This site on a ComEA family DNA-binding protein from Gammaproteobacteria poses a problem of mixed chemistry. Acidic side chains lie near basic ones, with tyrosines and a methionine among them, so a binder must satisfy opposite charges while also covering nonpolar surface. Our binder is a nanobody of 117 residues. All structures and binding outcomes here come from computer prediction, with nothing measured in the lab.

Target: MALSLLSGVMPGSASRVHAQDKTPPPAVAAVNINKADAATLASNLKGVGEARAQDIVRYREAYGPFKSVDEITEVKGIGMATLDENRARITLE

Starting nanobody: QVQLVESGGGLVQAGGSLRLSCAASGIILSDYGMAWYRQDPGKQRALVARILRSGTTIYDDSVKGRFTISRDNAKNTVHLQMNSLKPEDTAVYYCNARSAFLLAEYWGQGTQVTVSS

Backbone model:
């Protein structure tokens, strides 16, 4: 019966924790600016909307991966204030 | 008609210094991220130093503390001051300019630096 399966792994009232892990707002999660798509960049970088996120992707496609997080300020519309606000959220891997 | 022209290369003894210059025409350098790359014989071009439009500088670890990149916007030039030179710094050095808006990249012709022991 379905109830016996629910008492196993899938369950119960406690298992909602895994659904929250799928796309939680990251408290300290980093986003890889060399791999993430524009939607992921926009969702994870404060002060960076979809248009700026697309500009990040275009820049790295044209010039290759970023070699320093500071290089993100070369993207039009991303300044030092935006970089400094997001430093803990950015990785190059 | 964008041109980047390097100068200042040459032969120098280990421990010595050289100053490379890159003069630009057809662009206003303050609108560009500028860099120096170098290429060893038989190898790929590698970043040496970059100066961002913000003025922030980025260096390859092998040159930190020995090389300094700078720009002179009034003269439309970029420089690489190279101190404490080592034989491993021997390479062709290239000036590079990148536009974020046009996604256009420009290169100079290169200048040879040879460091003898």
């Amino acid at each position: 019966m379905a109830l016996s399966l629910l008492s196993g792994v899938m369950p119960g009232s406690a298992s909602r924790v895994h659904a929250q892990d799928k796309t939680p707002p990251p408290a300290v999660a980093a986003v890889n600016i060399n791999k993430a798509d524009a939607a992921t960049l926009a969702s994870n970088l404060k002060g960076v909307g979809e248009a700026r996120a697309q500009d990040i992707v275009r820049y790295r496609e044209a010039y290759g991966p970023f070699k320093s997080v500071d290089e993100i300020t070369e993207v039009k519309g991303i300044g030092m204030a935006t970089l400094d606000e997001n430093r803990a959220r950015i990785t190059l891997e | 008609q964008v041109q980047l022209v390097e100068s200042g290369g040459g032969l120098v003894q280990a421990g010595g210094s050289l100053r490379l210059s890159c003069a630009a025409s057809g662009i206003i350098l303050s609108d560009y991220g500028m860099a120096w790359y170098r290429q060893d014989p038989g190898k790929q071009r590698a970043l040496v130093a970059r100066i961002l439009r913000s003025g922030t500088t980025i260096y390859d670890d092998s040159v930190k503390g020995r090389f300094t990149i700078s720009r002179d916007n009034a003269k439309n030039t970029v420089h690489l001051q190279m101190n404490s030179l080592k034989p491993e710094d021997t390479a062709v050095y290239y000036c590079n300019a990148r536009s974020a808006f046009l996604l256009a990249e420009y290169w100079g012709q290169g200048t040879q630096v040879t460091v003898s022991s």

Numbering runs sequentially along each chain, without an antibody scheme. Every swap is in the nanobody, and each mutant is built on and compared with the reference, the best design so far.

## Mutant 1: T56K

Problem. T56 in CDR2 rests against target D70. Does T56K leave predicted affinity intact?

Solution. Yes, it is about the same, and the reference stays. K56 still meets D70 but lies near target R87, so attraction and repulsion may cancel. Binder R98 gains a salt bridge to target E71.

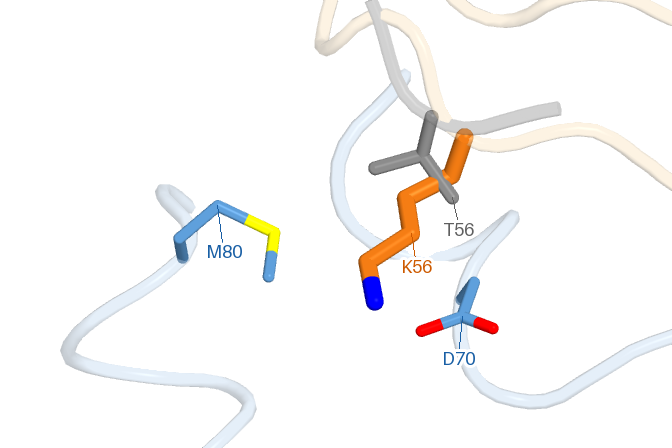
T56K beside target D70 and M80, with the old side chain gray, the new one orange and target residues blue. These views use one predicted model apiece and draw its polar contacts as dashes; the text follows the consensus of the predictions, so the two can differ.

## Mutant 2: F101E

Problem. F101 in CDR3 lies against target K76. True or false: the F101E mutant and the reference are predicted to bind about equally?

Solution. False; the mutant does better and becomes the reference. E101 only grazes K76, but a carboxylate plausibly suits that positive neighbourhood better than a phenyl ring. Binder R98 also gains a salt bridge to target E71.

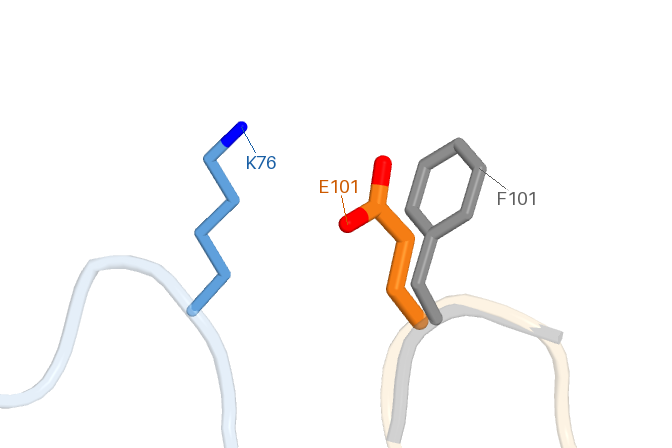
F101E beside target K76.

## Mutant 3: G33S

Problem. The backbone of G33 in CDR1 hydrogen-bonds to target E74. Does G33S weaken or strengthen the modelled grip?

Solution. It weakens it greatly and is dropped. S33 touches E74 without that hydrogen bond, and binder R50 loses its salt bridge to target E71. In this setting, the added side chain may disturb the fit against both glutamates.

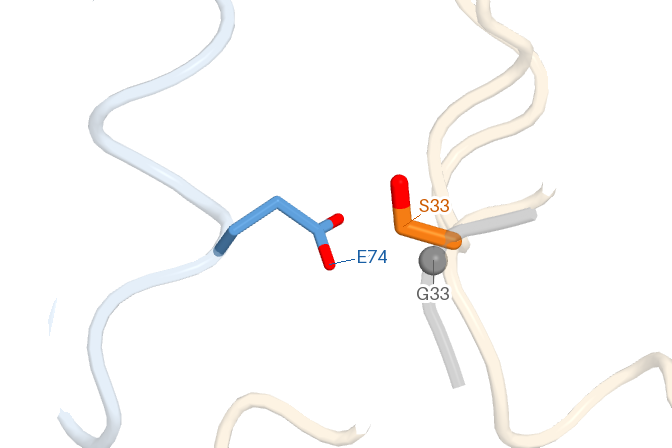
G33S beside target E74.

## Mutant 4: S99Q

Problem. S99 in CDR3 hydrogen-bonds through its backbone to target Y63. Is S99Q favourable for predicted binding?

Solution. No, it is unfavourable, and S99 stays. The backbone bond survives, but binder A100 leaves target E74, and binder L103 shifts from target R58 toward A62 and Y63. The longer side chain probably rearranges the loop.

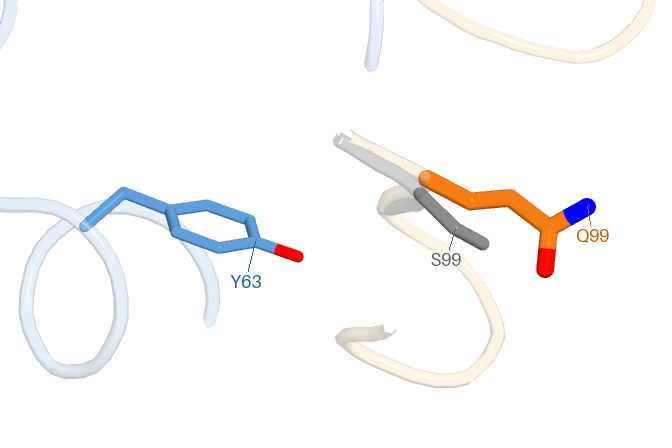
S99Q beside target Y63.

## Mutant 5: L52H, R53N, A104W

Problem. In CDR2, L52 contacts target D70, E71 and E74, while R53 salt-bridges E74 and hydrogen-bonds to the target backbone there and at T73. The backbone of A104 in CDR3 bonds to target Y63. Do L52H, R53N and A104W together hurt or help predicted binding?

Solution. They hurt badly and are discarded. The mutant cannot be placed reliably on the target. Removing arginine's charge from an acidic patch is a plausible cause, but no swap is isolated.

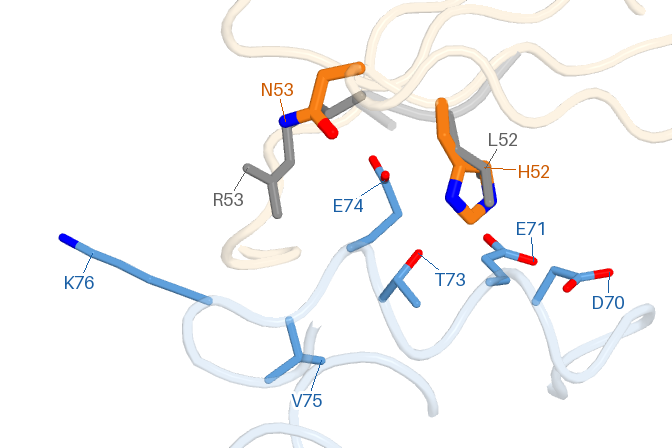
L52H and R53N, laid onto the reference pose, near target D70, E71, T73 and E74.

## Mutant 6: Y32R

Problem. Y32 in CDR1 only brushes target E74. After Y32R, does predicted binding go down?

Solution. Yes, steeply, so Y32 stays. R32 is just as marginal and forms no salt bridge. The contacts do not explain so large a loss; perhaps the tyrosine supports the binder's own loops.

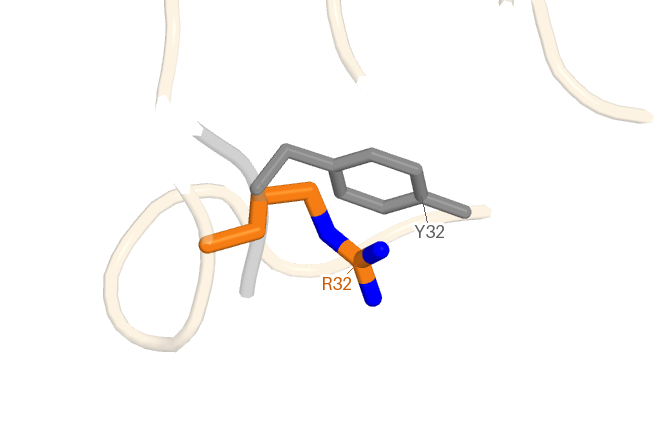
Y32R, with no target residue close enough to be drawn.

## Mutant 7: L52Y, A100R, L103W

Problem. L52 meets target D70, E71 and E74. In CDR3, A100 meets target Y59 and E74, and L103 meets target R58. Do L52Y, A100R and L103W leave predicted affinity intact?

Solution. No, it drops sharply, and the reference stays. No trustworthy binding mode emerges. Each swap adds bulk, so crowding is a reasonable guess, though the blame cannot be divided.

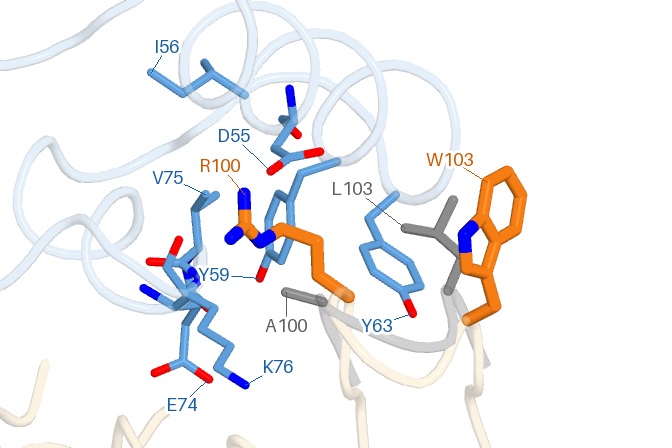
A100R and L103W, laid onto the reference pose, near target Y59, Y63, E74 and K76.

## Mutant 8: T56K, A100G, A104L

Problem. T56 touches target D70, A100 touches target Y59 and E74, and A104 bonds through its backbone to target Y63. True or false: with T56K, A100G and A104L, predicted binding is about equal to the reference's?

Solution. False; it is better, and all three swaps carry forward. K56 stays on D70, L104 keeps the backbone bond, and G100 makes only faint contact. Binder E101 settles against target K76, while binder R50 loses its bridge to target E71. T56K was neutral on the starting design, which points toward the CDR3 pair, perhaps through a more pliable loop.

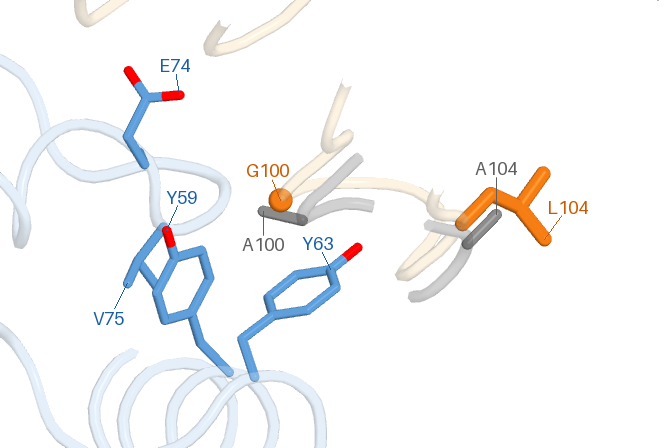
A100G and A104L near target Y59, Y63 and E74.

## Mutant 9: R53Y

Problem. R53 salt-bridges target E74 and hydrogen-bonds to the backbone of target T73. Does R53Y weaken or strengthen the modelled grip?

Solution. It weakens it severely, so R53 stays. Tyrosine keeps contact and a backbone bond with E74, but loses the salt bridge and the T73 bond. New salt bridges from binder K56 to target D70 and binder E101 to target K76 do not compensate. Arginine's combination of charge and hydrogen-bond donors seems important here.

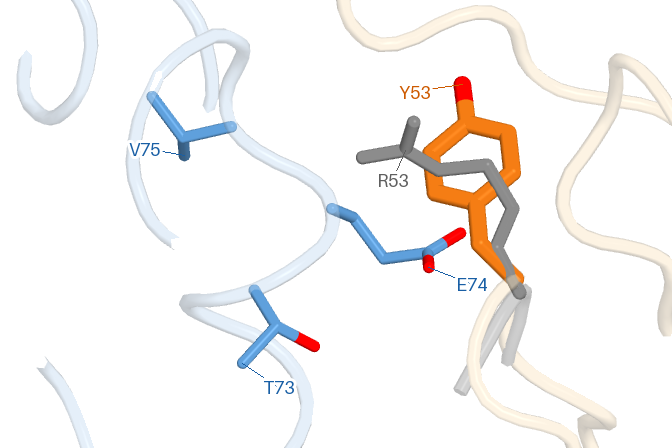
R53Y beside target T73, E74 and V75.

## Mutant 10: E105D

Problem. E105 in CDR3 leans on target Y63. Is E105D favourable for predicted binding?

Solution. No, it is unfavourable and is dropped. D105 still reaches Y63, but binder R98 loses its hydrogen bond to that residue's backbone. Since the charge is unchanged, glutamate's extra length probably matters.

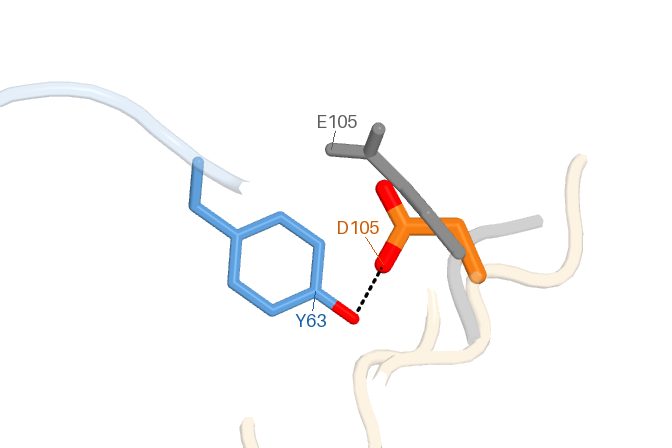
E105D beside target Y63.

## Mutant 11: Y32F, R98N, G100Y

Problem. Y32 and G100 make only glancing contacts, both near target E74. R98 in CDR3 engages target Y63 and salt-bridges target E71. Do Y32F, R98N and G100Y hurt or help predicted binding?

Solution. They hurt greatly, and none is kept. The binder shifts: Y100 spreads over target D55, R58, Y59 and Y63, N98 lacks the salt bridge, and binder L52 leaves target D70 and E71. The new aromatic contacts apparently cannot replace the hold on the acidic patch.

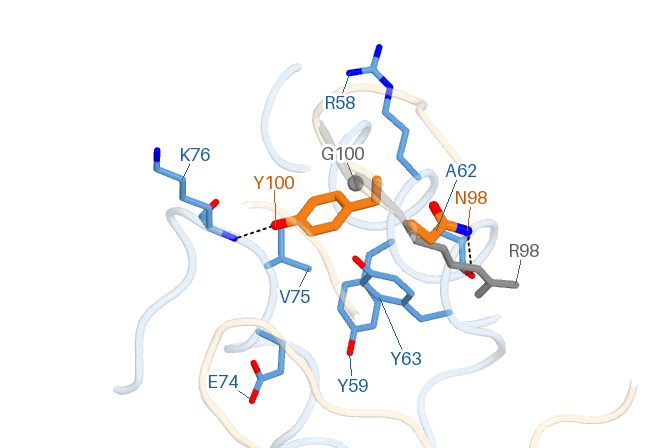
G100Y and R98N near target R58, Y59, Y63 and E74, with the old binder laid onto the new pose.

## Mutant 12: G33S, L103M

Problem. G33 bonds through its backbone to target E74, and L103 rests on target R58 and Y63. After G33S and L103M, does predicted binding go down?

Solution. No, it goes up, and this mutant becomes the reference. S33 touches E74, M103 keeps leucine's partners, and binder I58 gains target K67. Flexible methionine may fit its surface better. G33S was very costly alone in mutant 3, but the R50 salt bridge it disrupted there is already absent here. Either that changed background or M103 could explain the reversal.

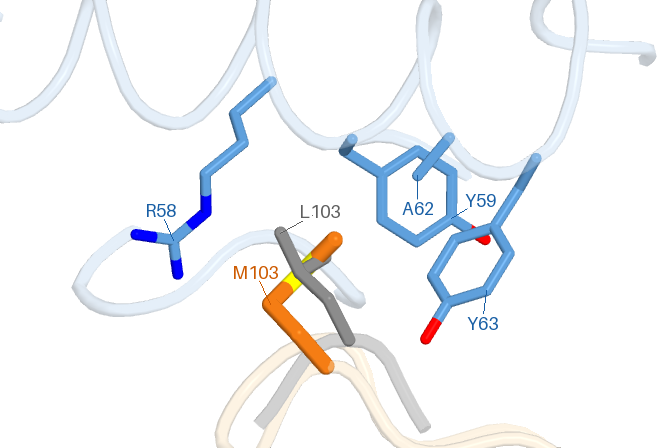
L103M near target R58, Y59, A62 and Y63.

## Mutant 13: I58E, R98M

Problem. Binder I58 in CDR2 contacts target K67, S68 and E71. R98 lies along target Y59 and Y63 and salt-bridges E71. Do I58E and R98M leave predicted affinity intact?

Solution. No, it falls a long way, and both are dropped. E58 hydrogen-bonds to S68 but brings negative charge close to E71. M98 keeps the tyrosine contacts without the salt bridge. Both swaps plausibly make E71 less comfortable, even though binder R50 pairs with it again.

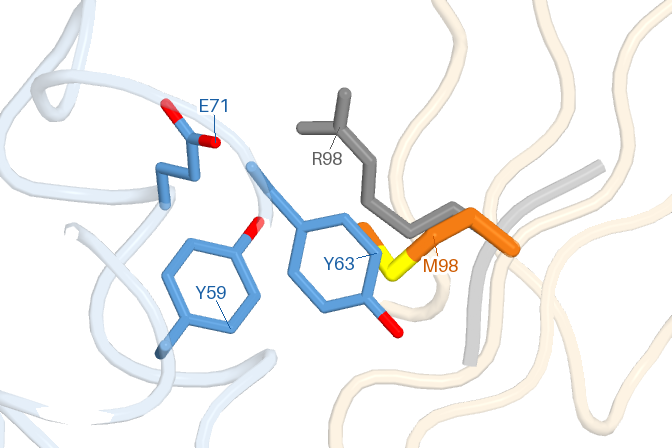
R98M beside target Y59, Y63 and E71.

## Mutant 14: G100S

Problem. G100 skims target Y59, E74 and K76. True or false: the G100S mutant and the reference are predicted to bind about equally?

Solution. False; the mutant does worse, so G100 stays. S100 contacts Y59 and hydrogen-bonds to the backbone of E74, so its contacts do not explain the loss. The loop may prefer a shape that glycine adopts more easily.

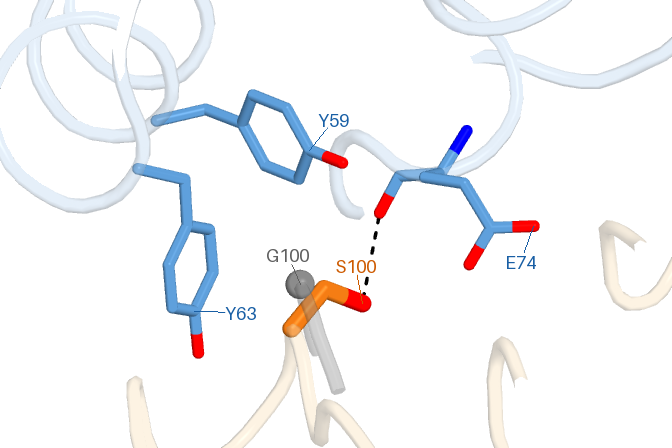
G100S near target Y59, Y63 and E74.

## Mutant 15: L52N, S54I

Problem. L52 lies across target D70, E71 and E74, and its CDR2 neighbour S54 touches target M80. Do L52N and S54I weaken or strengthen the modelled grip?

Solution. They weaken it greatly and are discarded. The model finds no convincing placement. This also happens in mutants 5 and 7, which suggests that leucine's nonpolar shape matters, although L52 is not changed alone in any of them.

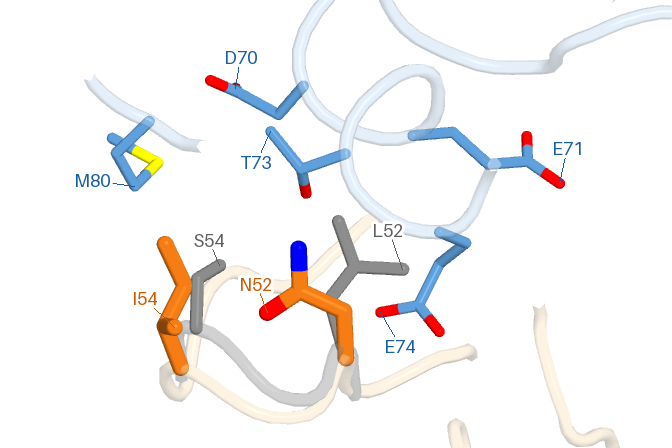
L52N and S54I, laid onto the reference pose, near target D70, E71, E74 and M80.

## Mutant 16: S33Y, R98K, E101W

Problem. S33 touches target E74, R98 engages target Y59, Y63 and E71, and E101 meets target K76. Are S33Y, R98K and E101W together favourable for predicted binding?

Solution. No, they are highly unfavourable, and the reference stays. The docking is too uncertain to read contacts from. Lysine preserves the charge at position 98, but the large rings may crowd the interface, and the acid near K76 is gone.

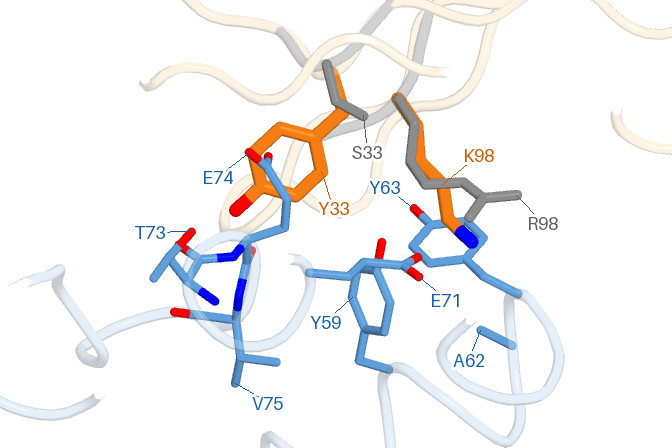
R98K and S33Y, laid onto the reference pose, near target Y59, Y63, E71 and E74.

## Mutant 17: I58V

Problem. Binder I58 sits against target K67, S68 and E71. Does I58V hurt or help predicted binding?

Solution. Neither, and I58 stays. Valine keeps K67 and S68 but no longer reaches E71, so that contact appears dispensable.

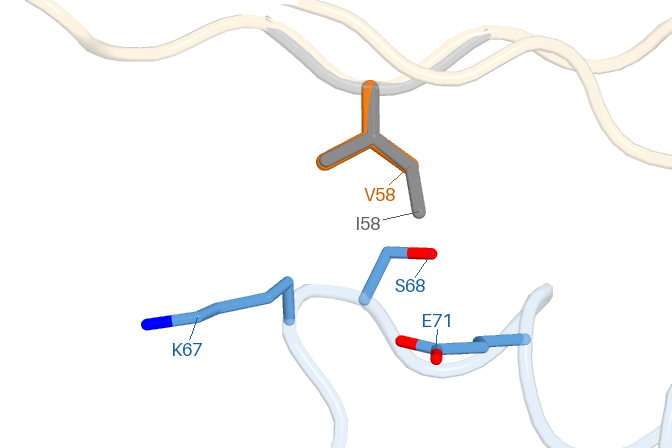
I58V beside target K67, S68 and E71.

## Mutant 18: I58T, E101G

Problem. Binder I58 contacts target K67, S68 and E71, and E101 contacts target K76. After I58T and E101G, does predicted binding go down?

Solution. Yes, by a lot, and neither is kept. Both new residues make only slight contact, and binder R98 loses target Y59 and its salt bridge to E71. Threonine is about the size of the tolerated valine, so its polarity, the loss of glutamate at 101, or both may be responsible.

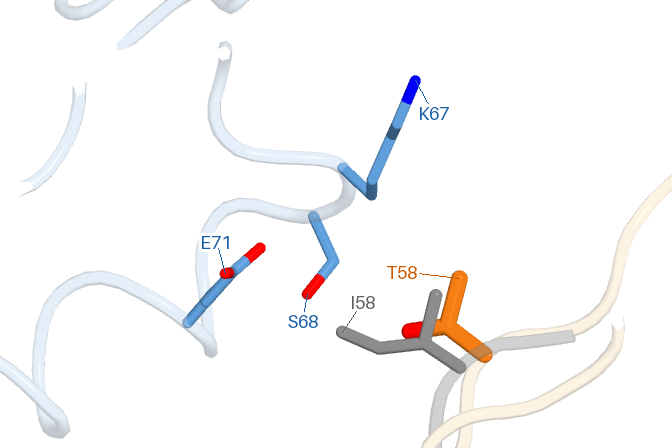
I58T beside target K67, S68 and E71.

## What this target wants

The best design is mutant 12, which carries G33S, T56K, A100G, F101E, L103M and A104L. Its modelled interface is confident, and it is predicted to bind far better than the start.

Final nanobody: QVQLVESGGGLVQAGGSLRLSCAASGIILSDYSMAWYRQDPGKQRALVARILRSGKTIYDDSVKGRFTISRDNAKNTVHLQMNSLKPEDTAVYYCNARSGELMLEYWGQGTQVTVSS

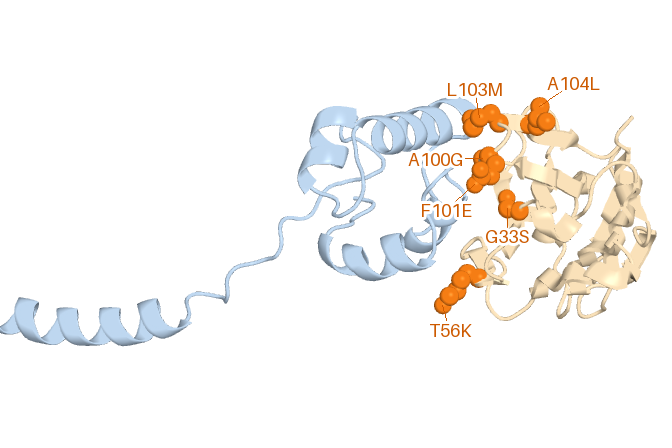
The final complex, with the target pale blue, the binder pale orange and side chains that differ from the start as orange spheres.

On the target's acidic patch, the predictions favour binder R53 paired with E74 and binder R98 paired with E71, with leucine at binder position 52 lying between. R53 has the direct evidence, since positions 52 and 98 change only in combination. Near target K67 and S68, isoleucine or valine suits binder position 58.

Around target Y63, they favour backbone hydrogen bonds from binder positions 99 and 104, a small serine at 99 and the full length of glutamate at 105. Glycine at binder position 100 and an acid at 101, near target K76, complete the loop. Methionine at 103 and leucine at 104 belong to improved combinations, without individual proof, and serine at 33 depends on its background.

The predictions argue against removing either arginine, replacing binder Y32, adding bulk at binder position 100 or placing an acid near target E71. Extra contacts, even salt bridges, do not by themselves make a better predicted binder.